Fitting a nanobody to a DUF2019 domain-containing protein

This site on a DUF2019 domain-containing protein poses a problem of mixed chemistry. Its helices and loops place aliphatic and aromatic side chains beside charged groups and exposed backbone, so a binder has to cover greasy surface without leaving buried polar atoms short of partners.

The target sequence is: MKFNNVAQAIQYFEKYSDIHGKATLEGNYKLANSSYKKIVSAKNYLLSMDEIDSLEVLLHSKSNSVINWAASYLLFSKNFSEISQEKLAEIANTSDIFGLAAETILSEWKLGNLSLEN

The starting nanobody sequence is: QVQLQESGGGLVQPGGSLRLSCAASGFTFSDYIMYWVRQAPEKGLEWVSTINLNGSKAYYKDSVKGRFTVSRDNAKNTLYLQMNSLKPEDAAQYYCARLIVLKDGPLYADYRGQGTQVTVSS

Predicted structure:
Amino acid sequence: MKFNNVAQAIQYFEKYSDIHGKATLEGNYKLANSSYKKIVSAKNYLLSMDEIDSLEVLLHSKSNSVINWAASYLLFSKNFSEISQEKLAEIANTSDIFGLAAETILSEWKLGNLSLEN
Amino acid sequence: QVQLQESGGGLVQPGGSLRLSCAASGFTFSDYIMYWVRQAPEKGLEWVSTINLNGSKAYYKDSVKGRFTVSRDNAKNTLYLQMNSLKPEDAAQYYCARLIVLKDGPLYADYRGQGTQVTVSS
């Protein structure tokens, strides 16, 4: 996907991180994997524009999958790392796959195991 | 090369038990959340159960809670699903999947085998 601007990349990221969550919950791995690639393409565009912080708006999503995806990249943000950790900690209290994912993201972040590189 | 191979399916009577295995190779198994999904004939895929990295927490679809137990043996690179009190509605092809959490973000699920068939009939 070629992106024309940051706003388009954020909308694309939001769409496919929500689709990815639904696909994962349903076990639709083909849709989950294609959605993953699209999320990463939007993230790479935002990084190339020095605009990863623009994902902050997505921390207010109603979709826990969208929040988990945005927060996992915003953990690397000087401005939004602490807020992202708080959002992930809140989601980690839910008894579903998104709560488990959030708990794991935080655990791996504290161990220094996460990266923005693909 | 990443491989997930499901086994242990078969024919069982209602109320019977089966234990499914998923043998993993080609990746660091202990770095991944694992889960089971199933697909009945002419139906969509359905999430069954999820287990965290070290096996200390597990989550279940409501209709299997109390009957199914997911577990993992990280030394053997194997995921298990113990299925007790099987019902006809549990008949399906069962697949295992992994979630990628280490380098590329929180969730990437894939299936690497043909699955294993569970049939429940009187």

Structures and binding changes alike are computed, reflecting a prediction of each variant's interface rather than a measurement. Numbering is sequential along each chain and follows no antibody scheme.

At the start, binder I33, Y35, T50 and Y59, from the CDR1 and CDR2 loops, gather around target I97 and L100, while binder K57 forms a salt bridge with target E103. The CDR3 loop reaches across target H20, Y36, W69 and T104. Each variant is made from the best design so far and compared with it.

Is binding worse or better with P106->E in CDR3? Neither; it is predicted to be about the same, so the starting design stays. The proline rests against target N68, W69, S72 and I105. Glutamate keeps W69 and I105 and adds a hydrogen bond to the W69 backbone, which may offset the lost packing.

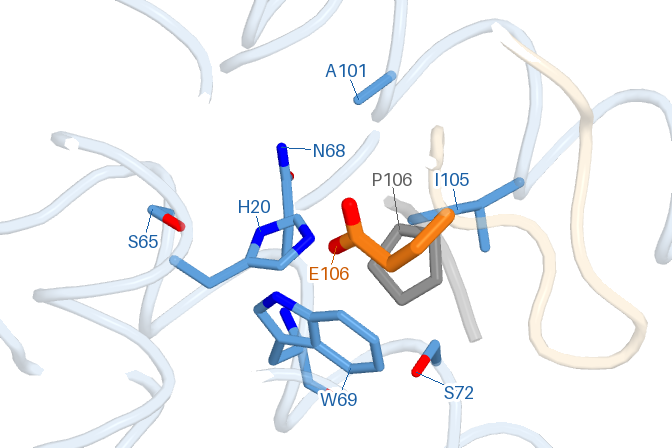
P106->E near target N68, W69 and I105, with the old side chain gray, the new one orange and target residues blue. These views use one predicted model apiece and draw its polar contacts as dashes; the text follows the consensus of the predictions, so the two can differ.

What does D104->M, also in CDR3, do to binding? It leaves predicted binding essentially unchanged and is not kept. Aspartate hydrogen-bonds to target Y36 and N118, and through its backbone to Y73. Methionine instead lies against target Y73, S115, L116 and N118, apparently an even trade of polar bonds for nonpolar contact.

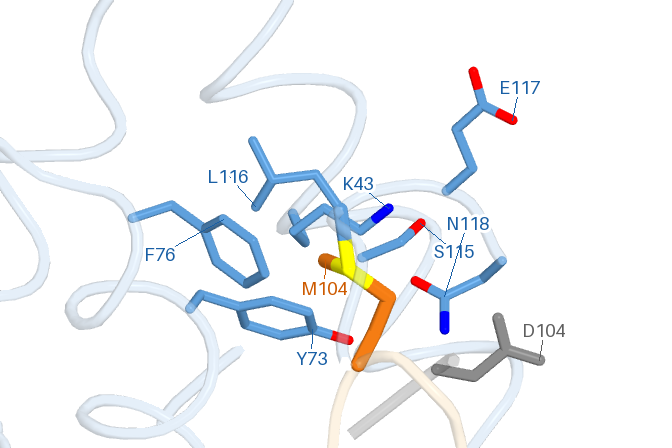
D104->M beside target Y73, S115, L116 and N118.

Is the variant with K103->E and L107->Y in CDR3 a weaker or stronger partner? Weaker, the prediction suggests, and it is dropped. Binder K103 only grazes target S115 and E117, while L107 meets target F98 and A101 and bonds to H20 through its backbone. The variant cannot be placed reliably. Repulsion from target E117 or crowding by the larger ring is plausible, but neither replacement can be singled out.

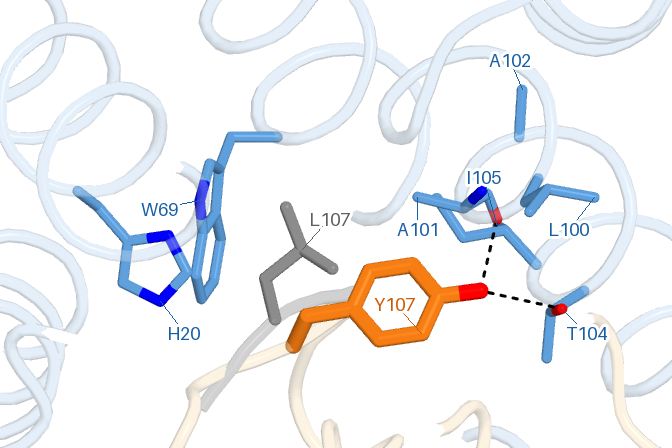
L107->Y among target H20, A101, T104 and I105.

What would you expect V101->I and A109->P in CDR3 to do to binding strength? Probably raise it greatly, by the prediction, and this becomes the best design so far. Isoleucine keeps valine's contact with target T104 and extends to E108. Proline, which has no amide hydrogen, gives up alanine's backbone bond to target N33 but settles against T24, Y29 and A32. Binder Y35 and W47 also gain hydrogen bonds to the target backbone. Fuller packing and a stiffer loop may both help, though the two replacements share the credit.

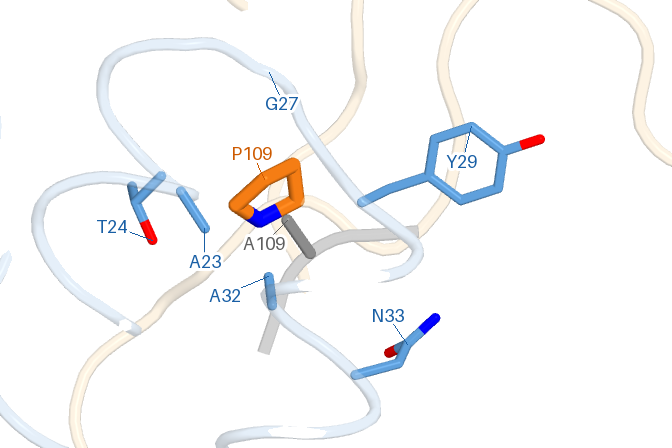
A109->P beside target T24, Y29, A32 and N33.

Is binding worse or better with K103->V? Worse, as modelled, so lysine stays. Both residues make the same backbone-to-backbone hydrogen bond with target S115, and the contacts do not explain the difference.

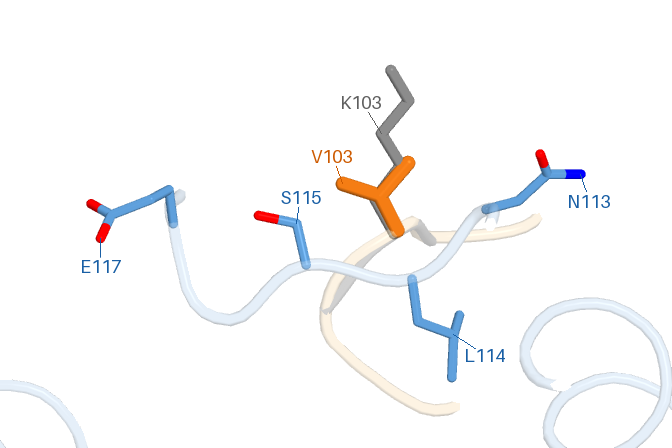
K103->V near target L114, S115 and E117.

What does Y35->R in CDR1 do to binding? It severely impairs predicted binding and is discarded. Tyrosine lies against target T24, G27 and I97 and hydrogen-bonds to the backbone of T24 and G27. No dependable arrangement emerges for arginine, but a flexible, charged chain is presumably a poor substitute for a flat ring with a polar tip.

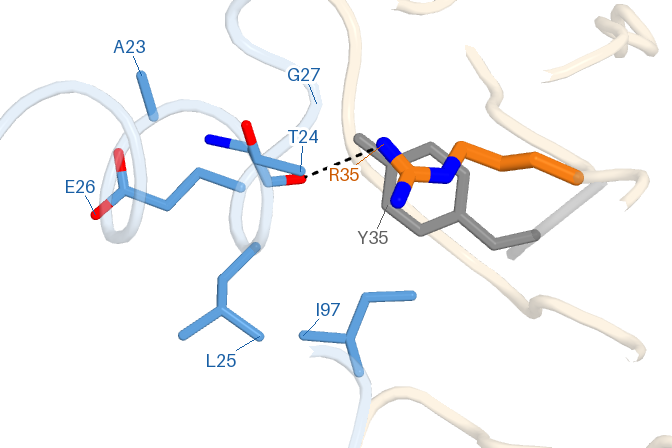
Y35->R with target T24, G27 and I97.

Does combining K103->L and D104->L make a weaker or stronger partner? Much weaker, it appears from the computation, and neither is kept. The original pair hydrogen-bonds to target S115, Y36, Y73 and N118, while the placement of the leucines is uncertain. Since methionine is tolerated at 104 in the starting design, losing aspartate may not be the whole cause.

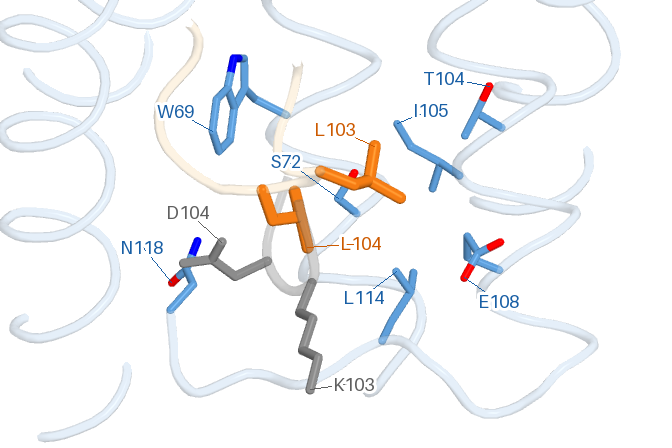
K103->L and D104->L with target W69, E108, L114 and N118.

What, if anything, should Y59->R in CDR2 and G105->Y in CDR3 do to binding? They are predicted to weaken it, and both are left behind. Binder Y59 touches target S95 and L100 and hydrogen-bonds to E103. Arginine keeps those neighbours, makes a salt bridge to E103 and bonds to the backbone of target A92 and T94. Where glycine makes little contact, the new tyrosine meets target H20, N68, W69 and I105. Yet binder Y35 loses its bond to target G27, and binder D104 its bond to target Y73, so the additions may disturb the surrounding fit.

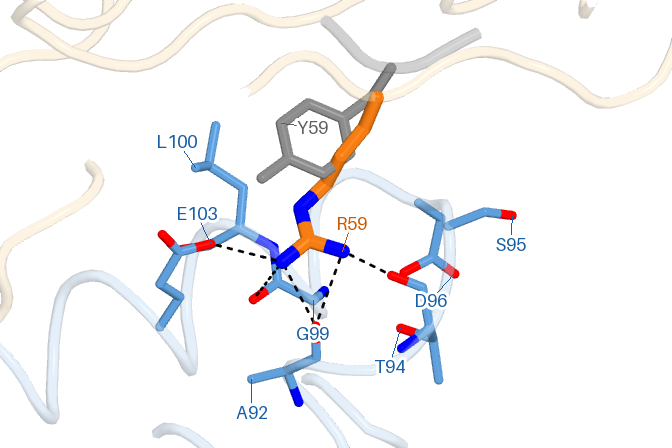
Y59->R near target A92, T94, S95, L100 and E103.

Is binding worse or better with P106->L and P109->Q? Worse in the prediction, so both prolines remain. Leucine keeps target W69 but exchanges N68 and I105 for Y36. Glutamine keeps target Y29 and lets go of T24 and A32. Thinner packing and a looser loop are reasonable suspects, with each replacement's share unknown.

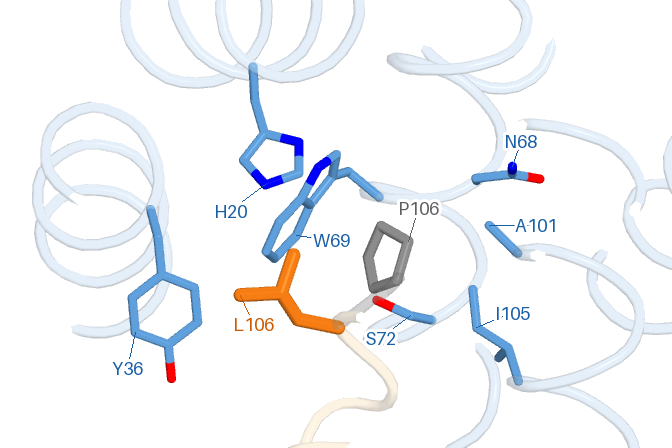
P106->L among target Y36, N68, W69 and I105.

What do D104->S and Y111->V in CDR3 do to binding? They sharply impair modelled binding and are not adopted. Serine loses aspartate's bonds to target Y36 and N118, though it touches Y73 and makes a backbone bond with S115. Valine rests on target Y29, which tyrosine only brushes, but neighbouring binder R112 loses its hold on target G27 and Y29. The cost could arise at either end of this stretch.

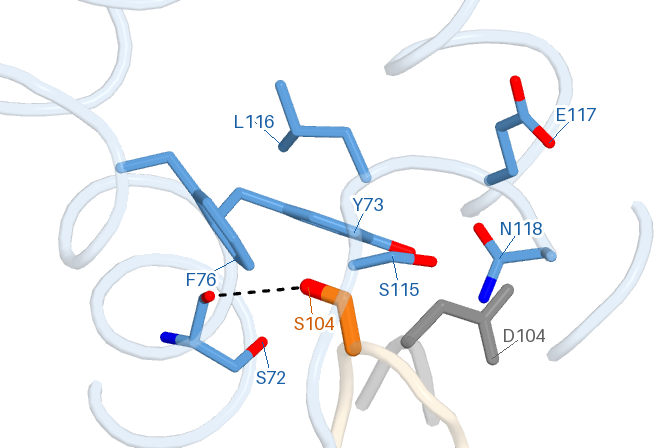
D104->S beside target Y73, S115 and N118.

Is the L107->P variant a weaker or stronger partner? Stronger, according to the prediction, and it becomes the best design so far. Proline touches target A101 and T104 just as leucine does. Elsewhere, binder W47 gains target I97 and binder L102 loses target W69. With the local partners unchanged, the benefit may come from proline's ring holding the backbone in a suitable shape.

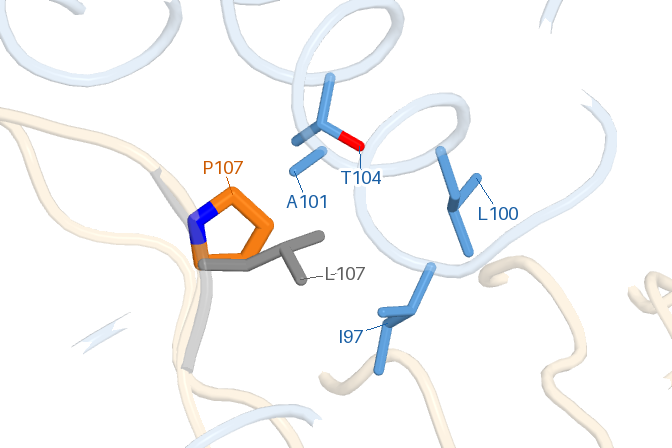
L107->P next to target A101 and T104.

What would you expect from Y108->T in CDR3? Probably much stronger binding, as computed, and it is carried forward. Tyrosine spreads over target H20, A32, N33 and Y36 and hydrogen-bonds to N33, whereas threonine simply hydrogen-bonds to H20. Binder N52 regains target L100, although bonds from binder Y35 to target G27 and from binder D104 to target N118 disappear. A small polar residue may let the loop seat more comfortably, even while touching less of the target.

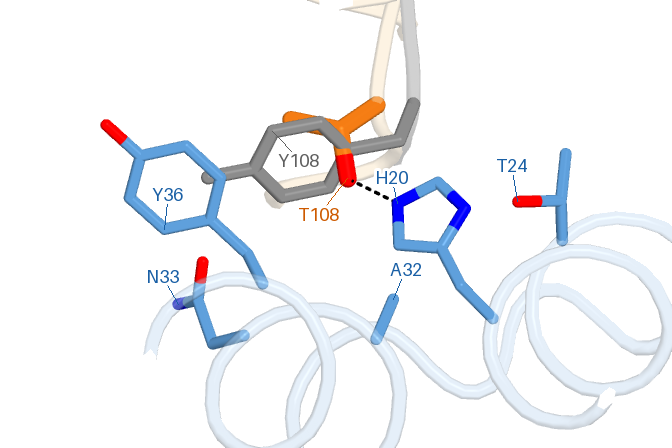
Y108->T among target H20, A32, N33 and Y36.

Is binding worse or better with T50->I in CDR2? Neither; the prediction hardly moves, and threonine stays. Both side chains contact target I97 and L100. Isoleucine matches that greasy patch chemically, but any benefit may be cancelled as binder I33 parts from target L100 and binder Y59 from target D96 and E103.

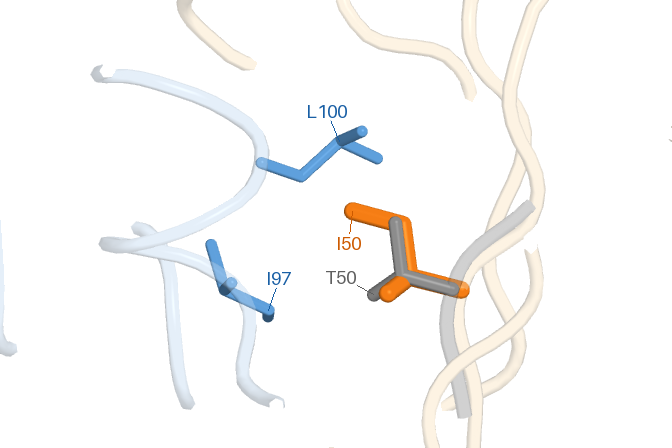
T50->I beside target I97 and L100.

What does P107->G do to binding? It impairs predicted binding, so proline is retained. Glycine gives up the contacts with target A101 and T104 and only skims H20. Having no side chain, it also frees the backbone, which fits the idea that this position benefits from compact packing and restraint.

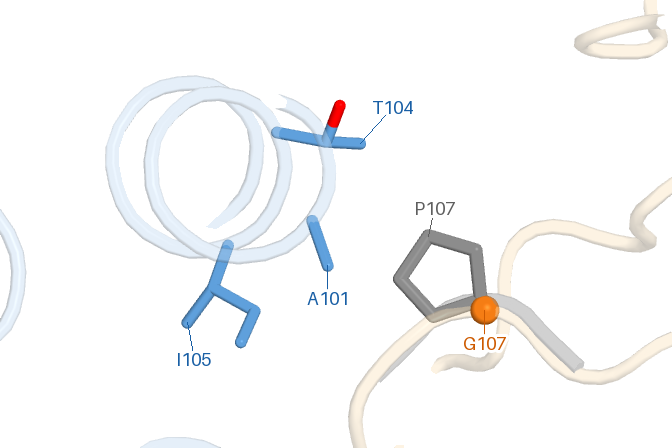
P107->G near target A101, T104 and I105.

Is the Y35->D variant a weaker or stronger partner? Far weaker, as modelled, and it is set aside. Tyrosine here bonds to the backbone of target T24 and leans on G27 and I97, while aspartate scarcely reaches T24 or I97. Binder N52, L99 and R112 lose contacts too. Together with the arginine result, this suggests that the spot suits a large, uncharged ring.

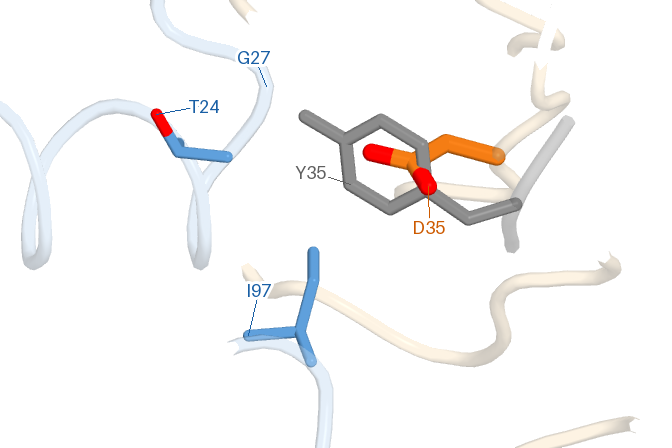
Y35->D with target T24, G27 and I97.

How would you expect P106->M to affect binding, if at all? It probably weakens it, going by the prediction, and is not kept. Methionine meets the same target residues as proline: N68, W69 and I105. Lost rigidity is a tempting explanation, but glutamate is tolerated here in the starting design with the same shifts elsewhere, so the contacts leave the cause open.

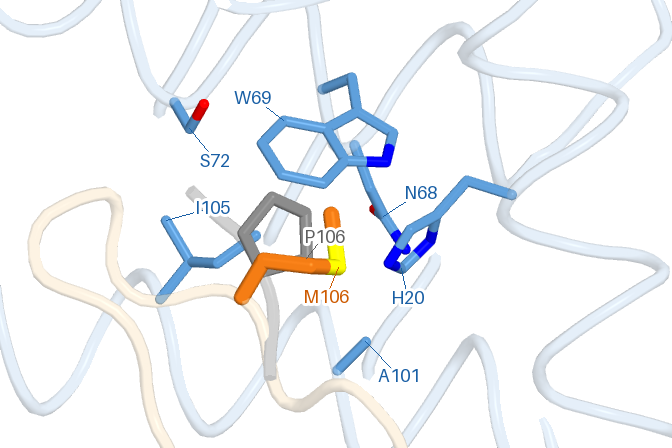
P106->M among target N68, W69 and I105.

Is binding worse or better with I51->V and Y59->F in CDR2? Neither, by the computation, and the best design so far stands. Position 51 hardly reaches target L100 with either residue. Phenylalanine preserves tyrosine's contacts with target S95, D96 and L100 but cannot hydrogen-bond to E103, which suggests that the hydroxyl is dispensable.

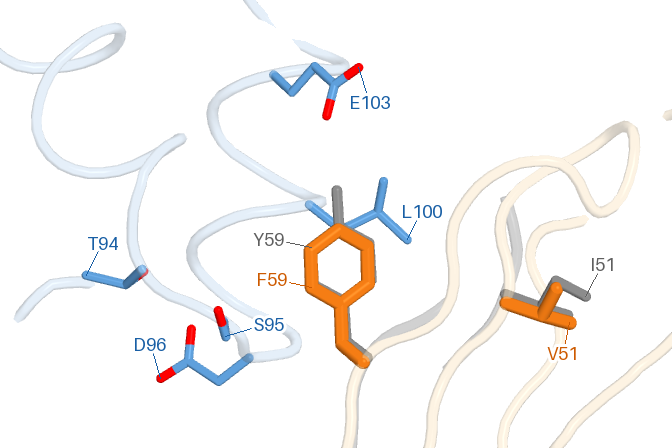
I51->V and Y59->F near target S95, D96, L100 and E103.

What does L102->F in CDR3 do to binding? It impairs predicted binding, and leucine stays. Both residues lie against target Y36, but with phenylalanine, binder D104 rearranges against target Y73 and binder N52 loses target L100. The larger ring may nudge its neighbours without finding a new partner of its own.

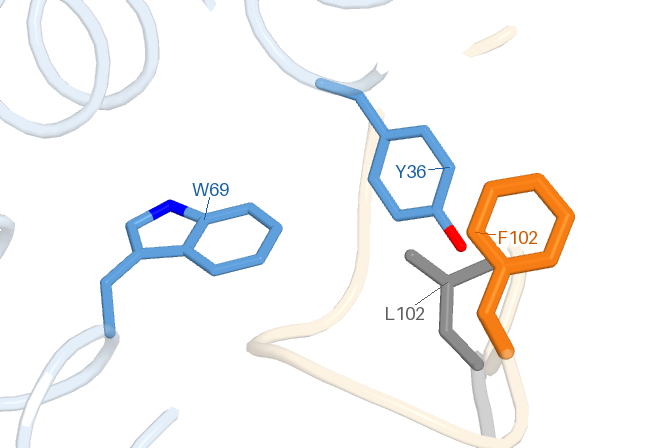
L102->F beside target Y36 and W69.

The best design overall carries V101->I, L107->P, Y108->T and A109->P, all in CDR3. It is predicted to bind far better than the start, and its interface is modelled with confidence.

Its sequence is: QVQLQESGGGLVQPGGSLRLSCAASGFTFSDYIMYWVRQAPEKGLEWVSTINLNGSKAYYKDSVKGRFTVSRDNAKNTLYLQMNSLKPEDAAQYYCARLIILKDGPPTPDYRGQGTQVTVSS

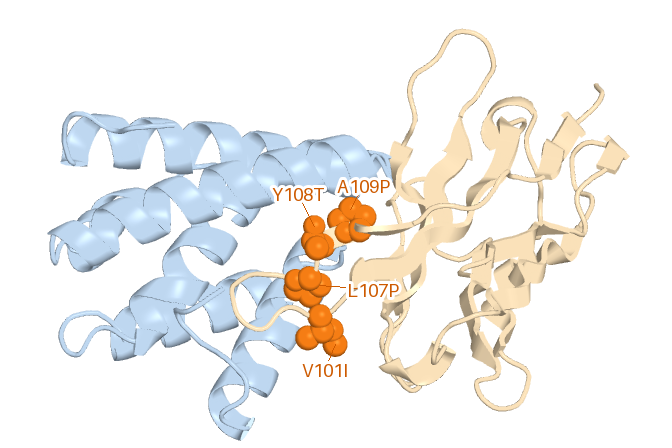
The whole final complex, with the target pale blue, the binder pale orange and the side chains that differ from the start as orange spheres.

Against this target, the predictions favor a CDR3 built from compact side chains. They prefer proline at binder 107 against target A101 and T104, and threonine at 108, bonded to target H20. Isoleucine at 101, reaching target T104 and E108, and proline at 109, on target T24, Y29 and A32, are supported as a pair. Nothing tried improves on binder L102, K103, D104 or P106, although the starting design accepts methionine at 104 or glutamate at 106.

Outside that loop, the predictions favor tyrosine at binder 35, where it covers target I97 and bonds to the T24 backbone. The patch around target L100 is more forgiving, accepting threonine or isoleucine at binder 50 and tyrosine or phenylalanine at 59. They argue against a charge at 35, glycine at 107, valine at 103, methionine at 106 and aromatic bulk at 102 or 108. At this site, a side chain that touches more of the target does not reliably bring stronger predicted binding.